Side-chain variants of a minibinder against a DUF6634 family protein

The starting design is a 63-residue minibinder that lays its second and third helices against a DUF6634 family protein from Alphaproteobacteria. Every structure and binding outcome described here is computed, not measured.

Target sequence: MHAAVSLRAFIELHLTAFRAVIAGPDPEGTDMDAPRLEEWTPVLSGAQLSLAGNVEGHPALGKTQIVTSPLIHVSEGDQWARTLSRWYRLGAPHATDTGNAFPEAAIAGYCEVLAPDVLSVPLRFAKRLTGKRPDRMAEQAFKLGFDDLVPALTMVARTWPRSGGEKDDIYQCHRQK

Starting binder sequence: MTVPEIRKKSKEVVYDEEKIQELAKEIIERMDEVSEEDSELLDELEDALFNLGFLRIYYLAKQ

On the binder's second helix, Ile28 rests against target Leu44 and Val121, and Met31 against target Phe125. The third helix sets Leu49, Phe50 and Phe54 on a largely nonpolar surface, while its Asp43, Glu46 and Asp47 face the target's basic Arg128, Lys132 and Arg136. This design is the initial running best, and swaps are carried forward only when they improve predicted binding.

The first candidate has tyrosine in place of Glu36, a binder loop residue with no stable target contact. Grafting it onto the running best leaves the predicted grip essentially unchanged. The tyrosine finds no lasting partner either and is not kept.

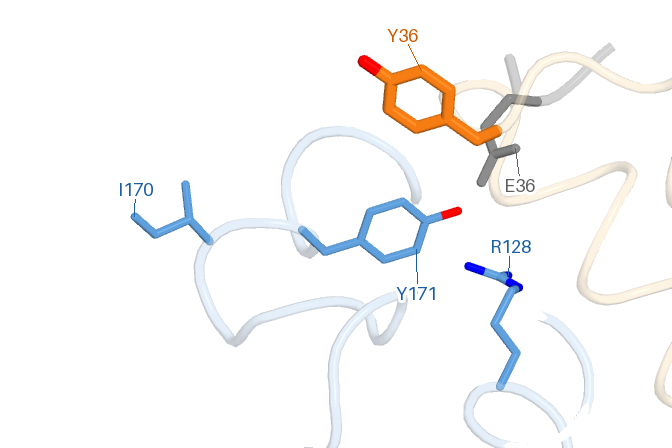
Tyrosine (orange) in place of binder Glu36 (gray), with target Arg128, Ile170 and Tyr171 (blue). Only one of the repeated predictions is pictured each time, with dashes for its possible hydrogen bonds; only those that persist from model to model count as bonds in the text.

Next come glutamine in place of Asp43, which forms salt bridges with target Arg128 and Lys132, and alanine in place of Arg56, which leans on target Gly46. This variant is expected to bind worse. The glutamine only grazes Lys132, and the alanine scarcely reaches Gly46. Lost charge pairing, lost packing or both could be responsible.

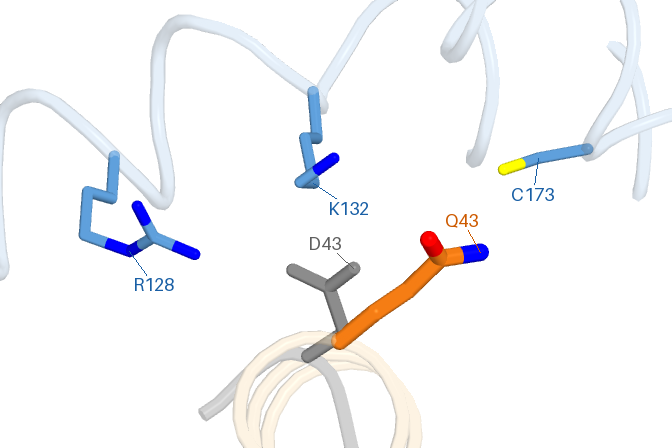
Glutamine in place of Asp43, with target Arg128, Lys132 and Cys173.

Histidine is then tried in place of Asp47, which pairs with target Arg136 but lies near the like-charged target Glu139. When it comes to this swap, modelled binding gets better, and it is carried forward. The ring still lies against Arg136 and hydrogen-bonds to Glu139, plausibly turning an unfavorable neighbor into a partner. Binder Asn51 also gains a hydrogen bond to target Gln140, and binder Asp43 trades its salt bridge with target Arg128 for one with Arg136.

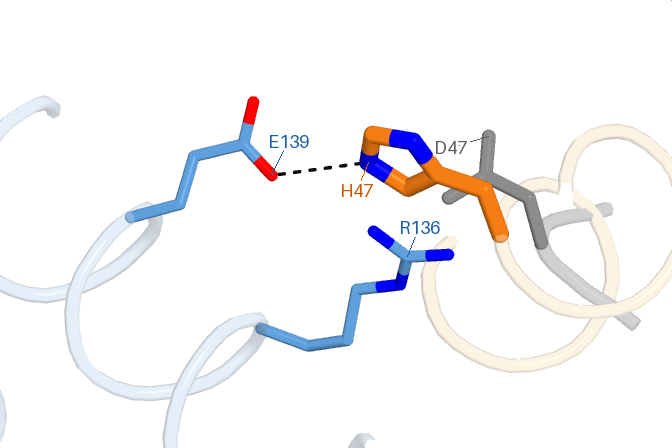
Histidine in place of Asp47, with target Arg136 and Glu139.

On the second helix, lysine goes in place of Glu17, which has no persistent target contact. In our computational screen, this swap is predicted to weaken binding sharply. The lysine touches target Val113, and the binder sits differently. Charge reversal may disfavor the earlier arrangement, but the contacts do not show how.

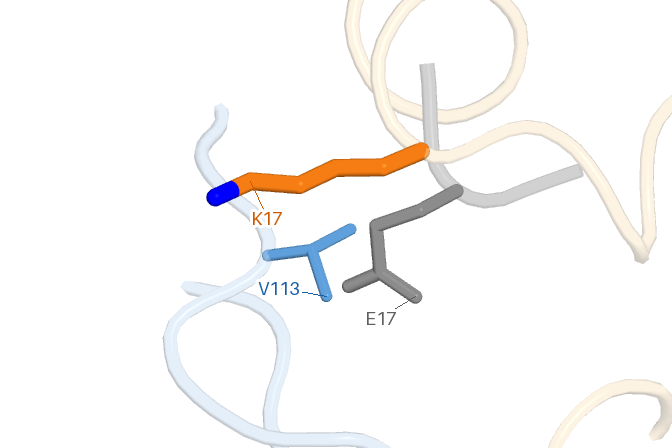
Lysine in place of Glu17, with target Val113 and the old binder overlaid on the new pose.

Another loop candidate puts phenylalanine in place of Glu36, which in the current running best pairs with target Arg124 and lies near target Glu166. Grafting it on leaves the computed grip about the same. The ring meets target Arg128, and binder Ala61 picks up target Val5. New packing and relief from like charge may offset the lost salt bridge.

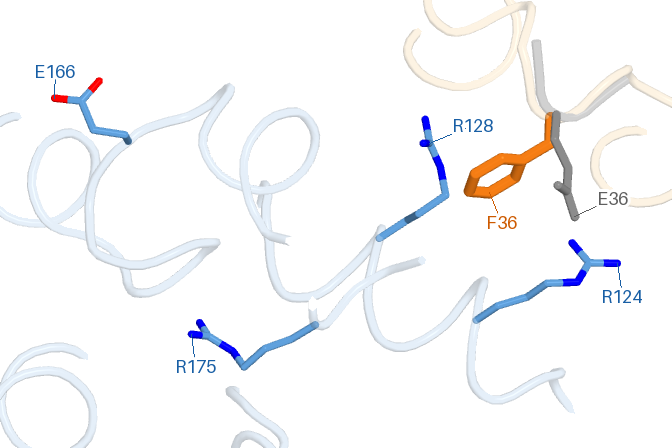
Phenylalanine in place of Glu36, with target Arg124, Arg128, Glu166 and Arg175.

Serine goes in place of Glu46, which lies against target Arg128 and Leu129 and forms a salt bridge with the arginine. The variant is predicted to bind better and becomes the running best. Serine keeps the Leu129 contact and hydrogen-bonds to target Arg136. A small, neutral polar group may suit this spot beside a leucine better than a carboxylate, which is costly to bury.

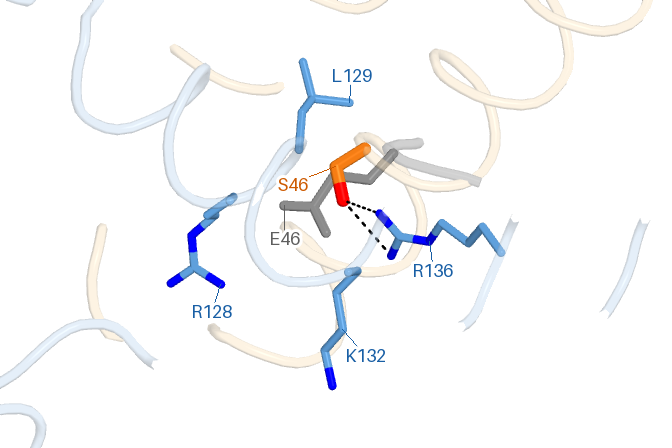
Serine in place of Glu46, with target Arg128, Leu129, Lys132 and Arg136.

With that serine present, aspartate returns in place of His47, which contacts target Arg136 and Glu139. For this reversal, predicted binding gets worse. The aspartate forms a salt bridge with Arg136, and binder Asp43 gains one with target Lys132, but the hydrogen bonds to Glu139 and from binder Asn51 to target Gln140 disappear. That network appears to be worth more than the added charge pairs, and histidine stays.

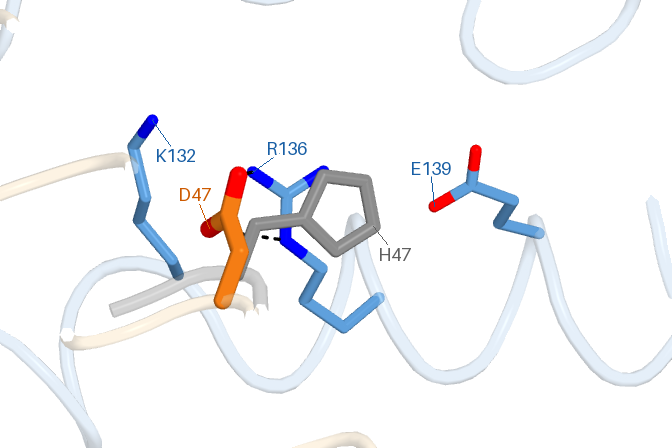
Aspartate in place of His47, with target Lys132, Arg136 and Glu139.

The next swap is glutamate in place of Asp43, which holds target Arg136 through a salt bridge and a backbone hydrogen bond. The calculations predict much weaker binding. The binder cannot be placed reliably, so no new contacts can be assigned. Since the charge is unchanged, side-chain length probably matters here.

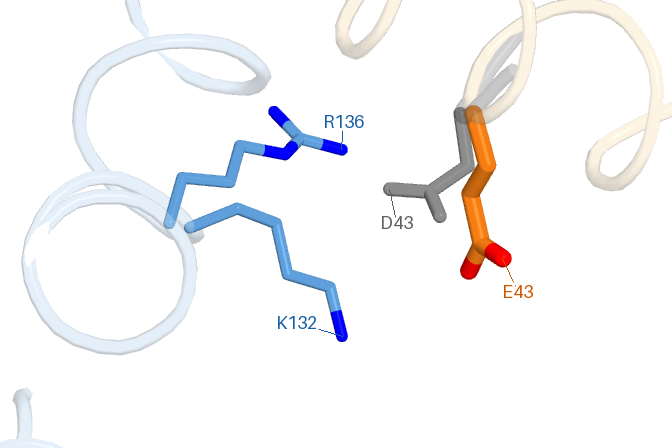
Glutamate in place of Asp43, overlaid on the earlier pose, with target Lys132 and Arg136.

Glutamate is also tried in place of Leu52, which only brushes target Ala47. Grafting it onto the running best greatly loosens the predicted grip. The glutamate finds no stable partner and the binder shifts. Its Ile20 and Ile28 gain packing, but its Glu17 approaches the like-charged target Asp117, and the links from binder Asp32, Glu36 and Ser46 to target Phe125, Arg124 and Arg136, respectively, are lost. A charge beside the nonpolar face may disturb how the helices seat.

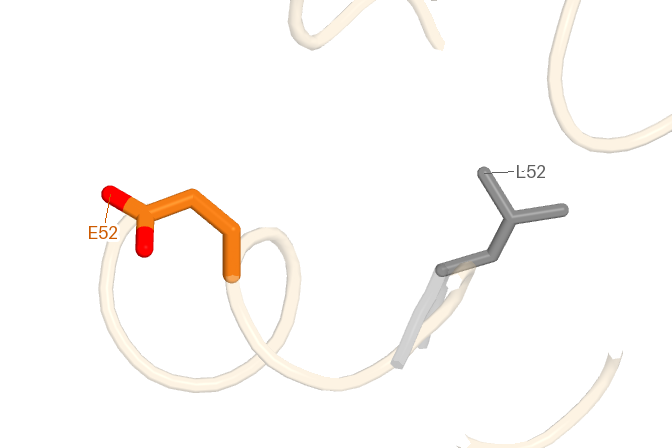
Glutamate in place of Leu52, with the old binder overlaid on the new pose.

A paired candidate has threonine in place of Ile20, in slight contact with target Ala47, and glutamate in place of Ser39, which hydrogen-bonds to target Arg128. This variant is expected to bind far better, and both swaps are carried forward. The threonine still just skims Ala47, the glutamate forms a salt bridge with Arg128, and binder Phe54 gains contact with target Ile11. The new charge pair is a plausible contributor, although neither swap is tested alone.

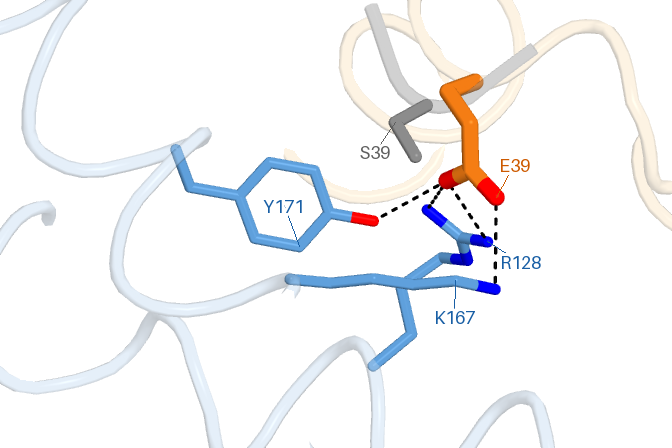
Glutamate in place of Ser39, with target Arg128, Lys167 and Tyr171.

Glutamate in place of Asp43, the partner of target Arg136, is now combined with lysine in place of Phe54, which nestles among target Phe10, Ile11, Met137, Gln140 and Leu144. With this pair, modelled binding gets far worse, and no dependable bound arrangement emerges. Lysine should fit such a nonpolar patch poorly, but the glutamate is already very damaging alone, so the lysine's share is unknown.

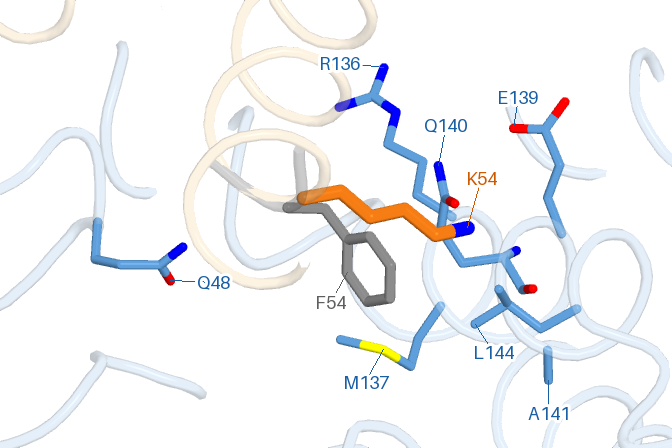
Lysine in place of Phe54, overlaid on the earlier pose, with target residues including Met137, Gln140 and Leu144.

Isoleucine goes in place of Asp32, which pairs with target Arg124 and touches target Phe125. Our screen predicts that this swap weakens binding. Isoleucine keeps the Phe125 contact and adds target Pro122, but the extra packing apparently does not repay the lost salt bridge.

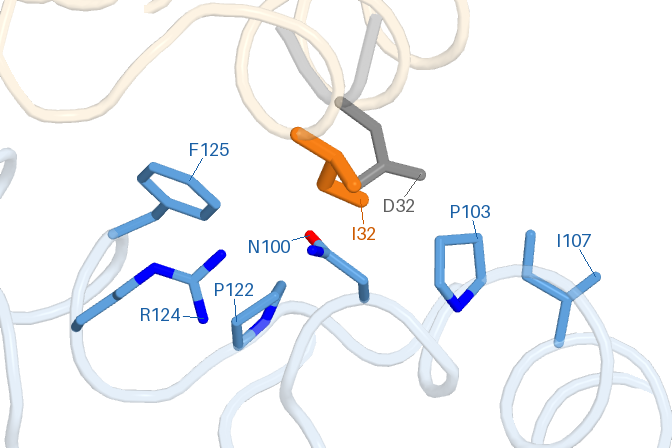
Isoleucine in place of Asp32, with target residues including Pro122, Arg124 and Phe125.

Two neighbors change together: glutamate in place of Ser46, which touches target Arg128, Leu129 and Arg136, and asparagine in place of His47, which touches target Arg136 and Glu139. Grafting both onto the running best loosens its computed grip. The glutamate pairs with Arg128 and the asparagine rests on Arg136, but both positions lose their former hydrogen bonds. Elsewhere, binder Gln21 gains hydrogen bonds to the target backbone, and binder Asp43 pairs with target Lys132. The result fits the earlier preference for serine, leaving asparagine's own effect unresolved.

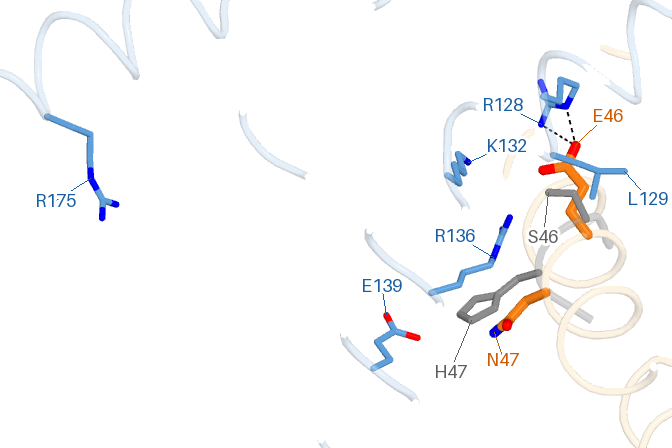
Glutamate and asparagine in place of Ser46 and His47, with target residues including Arg128, Leu129, Arg136 and Glu139.

Arginine is tried in place of Lys25, which lies along target Leu119. Here predicted binding stays about where it was. Arginine makes the same contact, probably because either long side chain offers the leucine a similar hydrocarbon stretch.

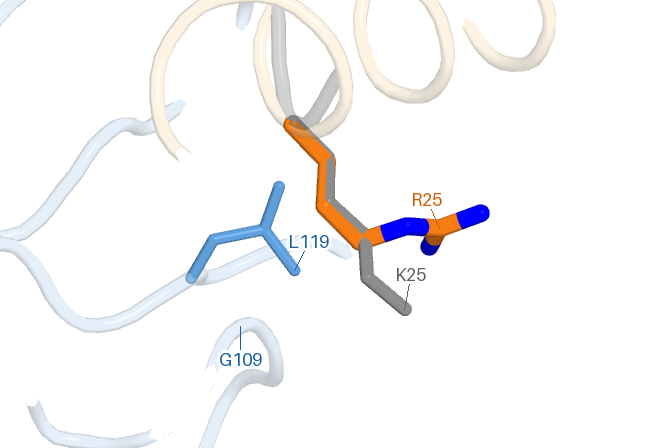
Arginine in place of Lys25, with target Gly109 and Leu119.

Another candidate has tyrosine in place of His47, the partner of target Arg136 and Glu139, and tryptophan in place of Phe50, which sits against target Arg133, Arg136, Met137 and Gln140. The pair is predicted to weaken binding greatly. Tyrosine preserves the histidine's contacts, whereas tryptophan loses Gln140. Binder Asn51 also releases Gln140 and binder Phe54 leaves target Ile11, though binder Ile57 gains target Gln48. The larger rings may crowd this part of the interface, but neither can be blamed individually.

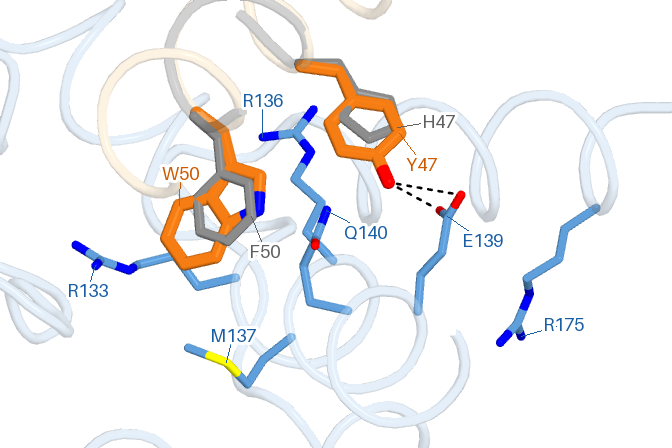
Tyrosine and tryptophan in place of His47 and Phe50, with target residues including Arg136, Met137, Glu139 and Gln140.

Near the binder's C-terminus, leucine goes in place of Ala61, which touches target Leu7. Grafting it on leaves the modelled grip much the same. Leucine also reaches target Ser6, but extra contact at this edge seems to add little.

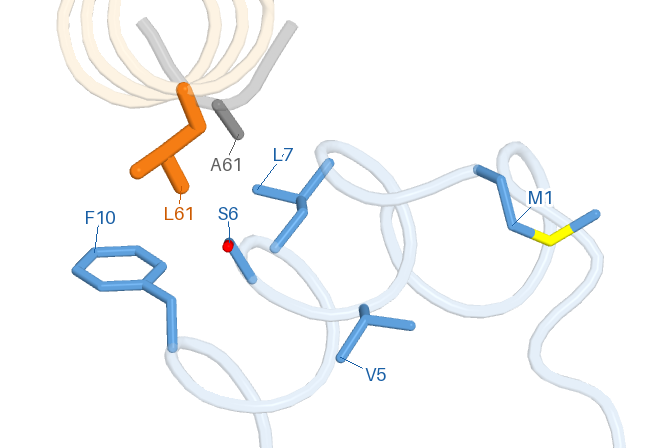
Leucine in place of Ala61, with target residues including Ser6 and Leu7.

Leucine is likewise tried in place of Glu29, a second-helix residue without a regular target partner. The variant is expected to bind about as well as the running best. Leucine does not engage the target either, which probably explains the indifference.

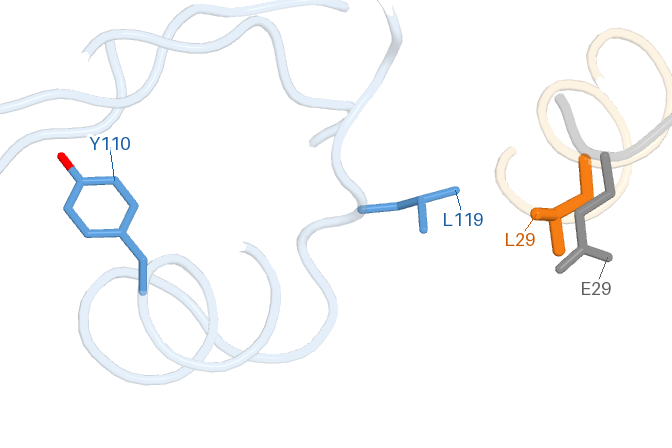
Leucine in place of Glu29, with target Tyr110 and Leu119.

On the same helix, glutamate goes in place of Lys19, which makes no sustained target contact. As for this charge reversal, computed binding stays roughly level. The glutamate also remains unengaged, suggesting that either charge is tolerated here.

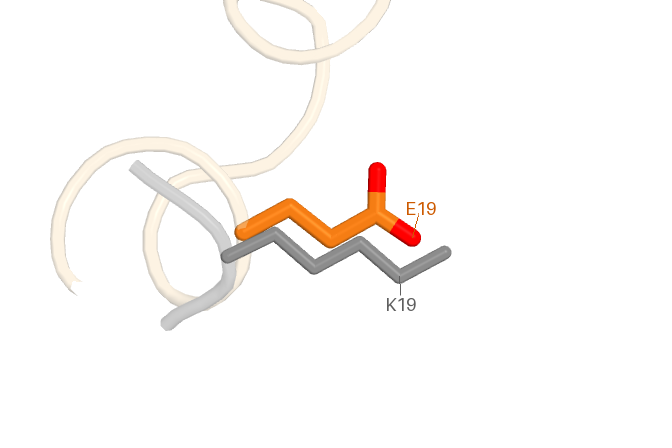
Glutamate in place of binder Lys19.

The best design overall carries Thr20, Glu39, Ser46 and His47. It is predicted to bind far better than the start, and its interface is modelled with confidence.

Final binder sequence: MTVPEIRKKSKEVVYDEEKTQELAKEIIERMDEVSEEDEELLDELSHALFNLGFLRIYYLAKQ

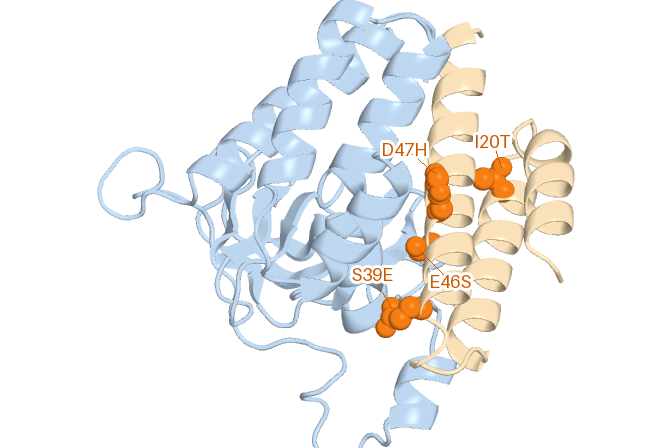
The final complex, with the target pale blue, the binder pale orange and the side chains that differ from the start as orange spheres.

The predictions favor a binder with a nonpolar central face: Ile28, Met31 and Leu49 cover target Leu44, Val121, Phe125 and Leu129, while Phe50, Phe54, Ile57 and Tyr58 cover target Leu7, Phe10, Ile11, Met137 and Leu144. Most of these roles are inferred from contacts alone. Beside this face, the favored design places acids against the target's arginines, with Asp32 at Arg124, Glu39 (tested only with Thr20) at Arg128, and the short Asp43 at Arg136. Acids are not preferred throughout, however. Binder position 46 does better with a small hydroxyl side chain, and position 47 with a histidine that can lie on target Arg136 while hydrogen-bonding to target Glu139.

On the binder, the predictions disfavor lengthening Asp43, trading the acid at 32 for isoleucine, and placing glutamate at 52 or lysine at 17, even though those last two positions otherwise have little target contact. Lysine at 54 and larger rings at 47 and 50 are suspect, on the evidence of paired swaps only. The swaps tried at 19, 25, 29, 36 and 61 make little predicted difference.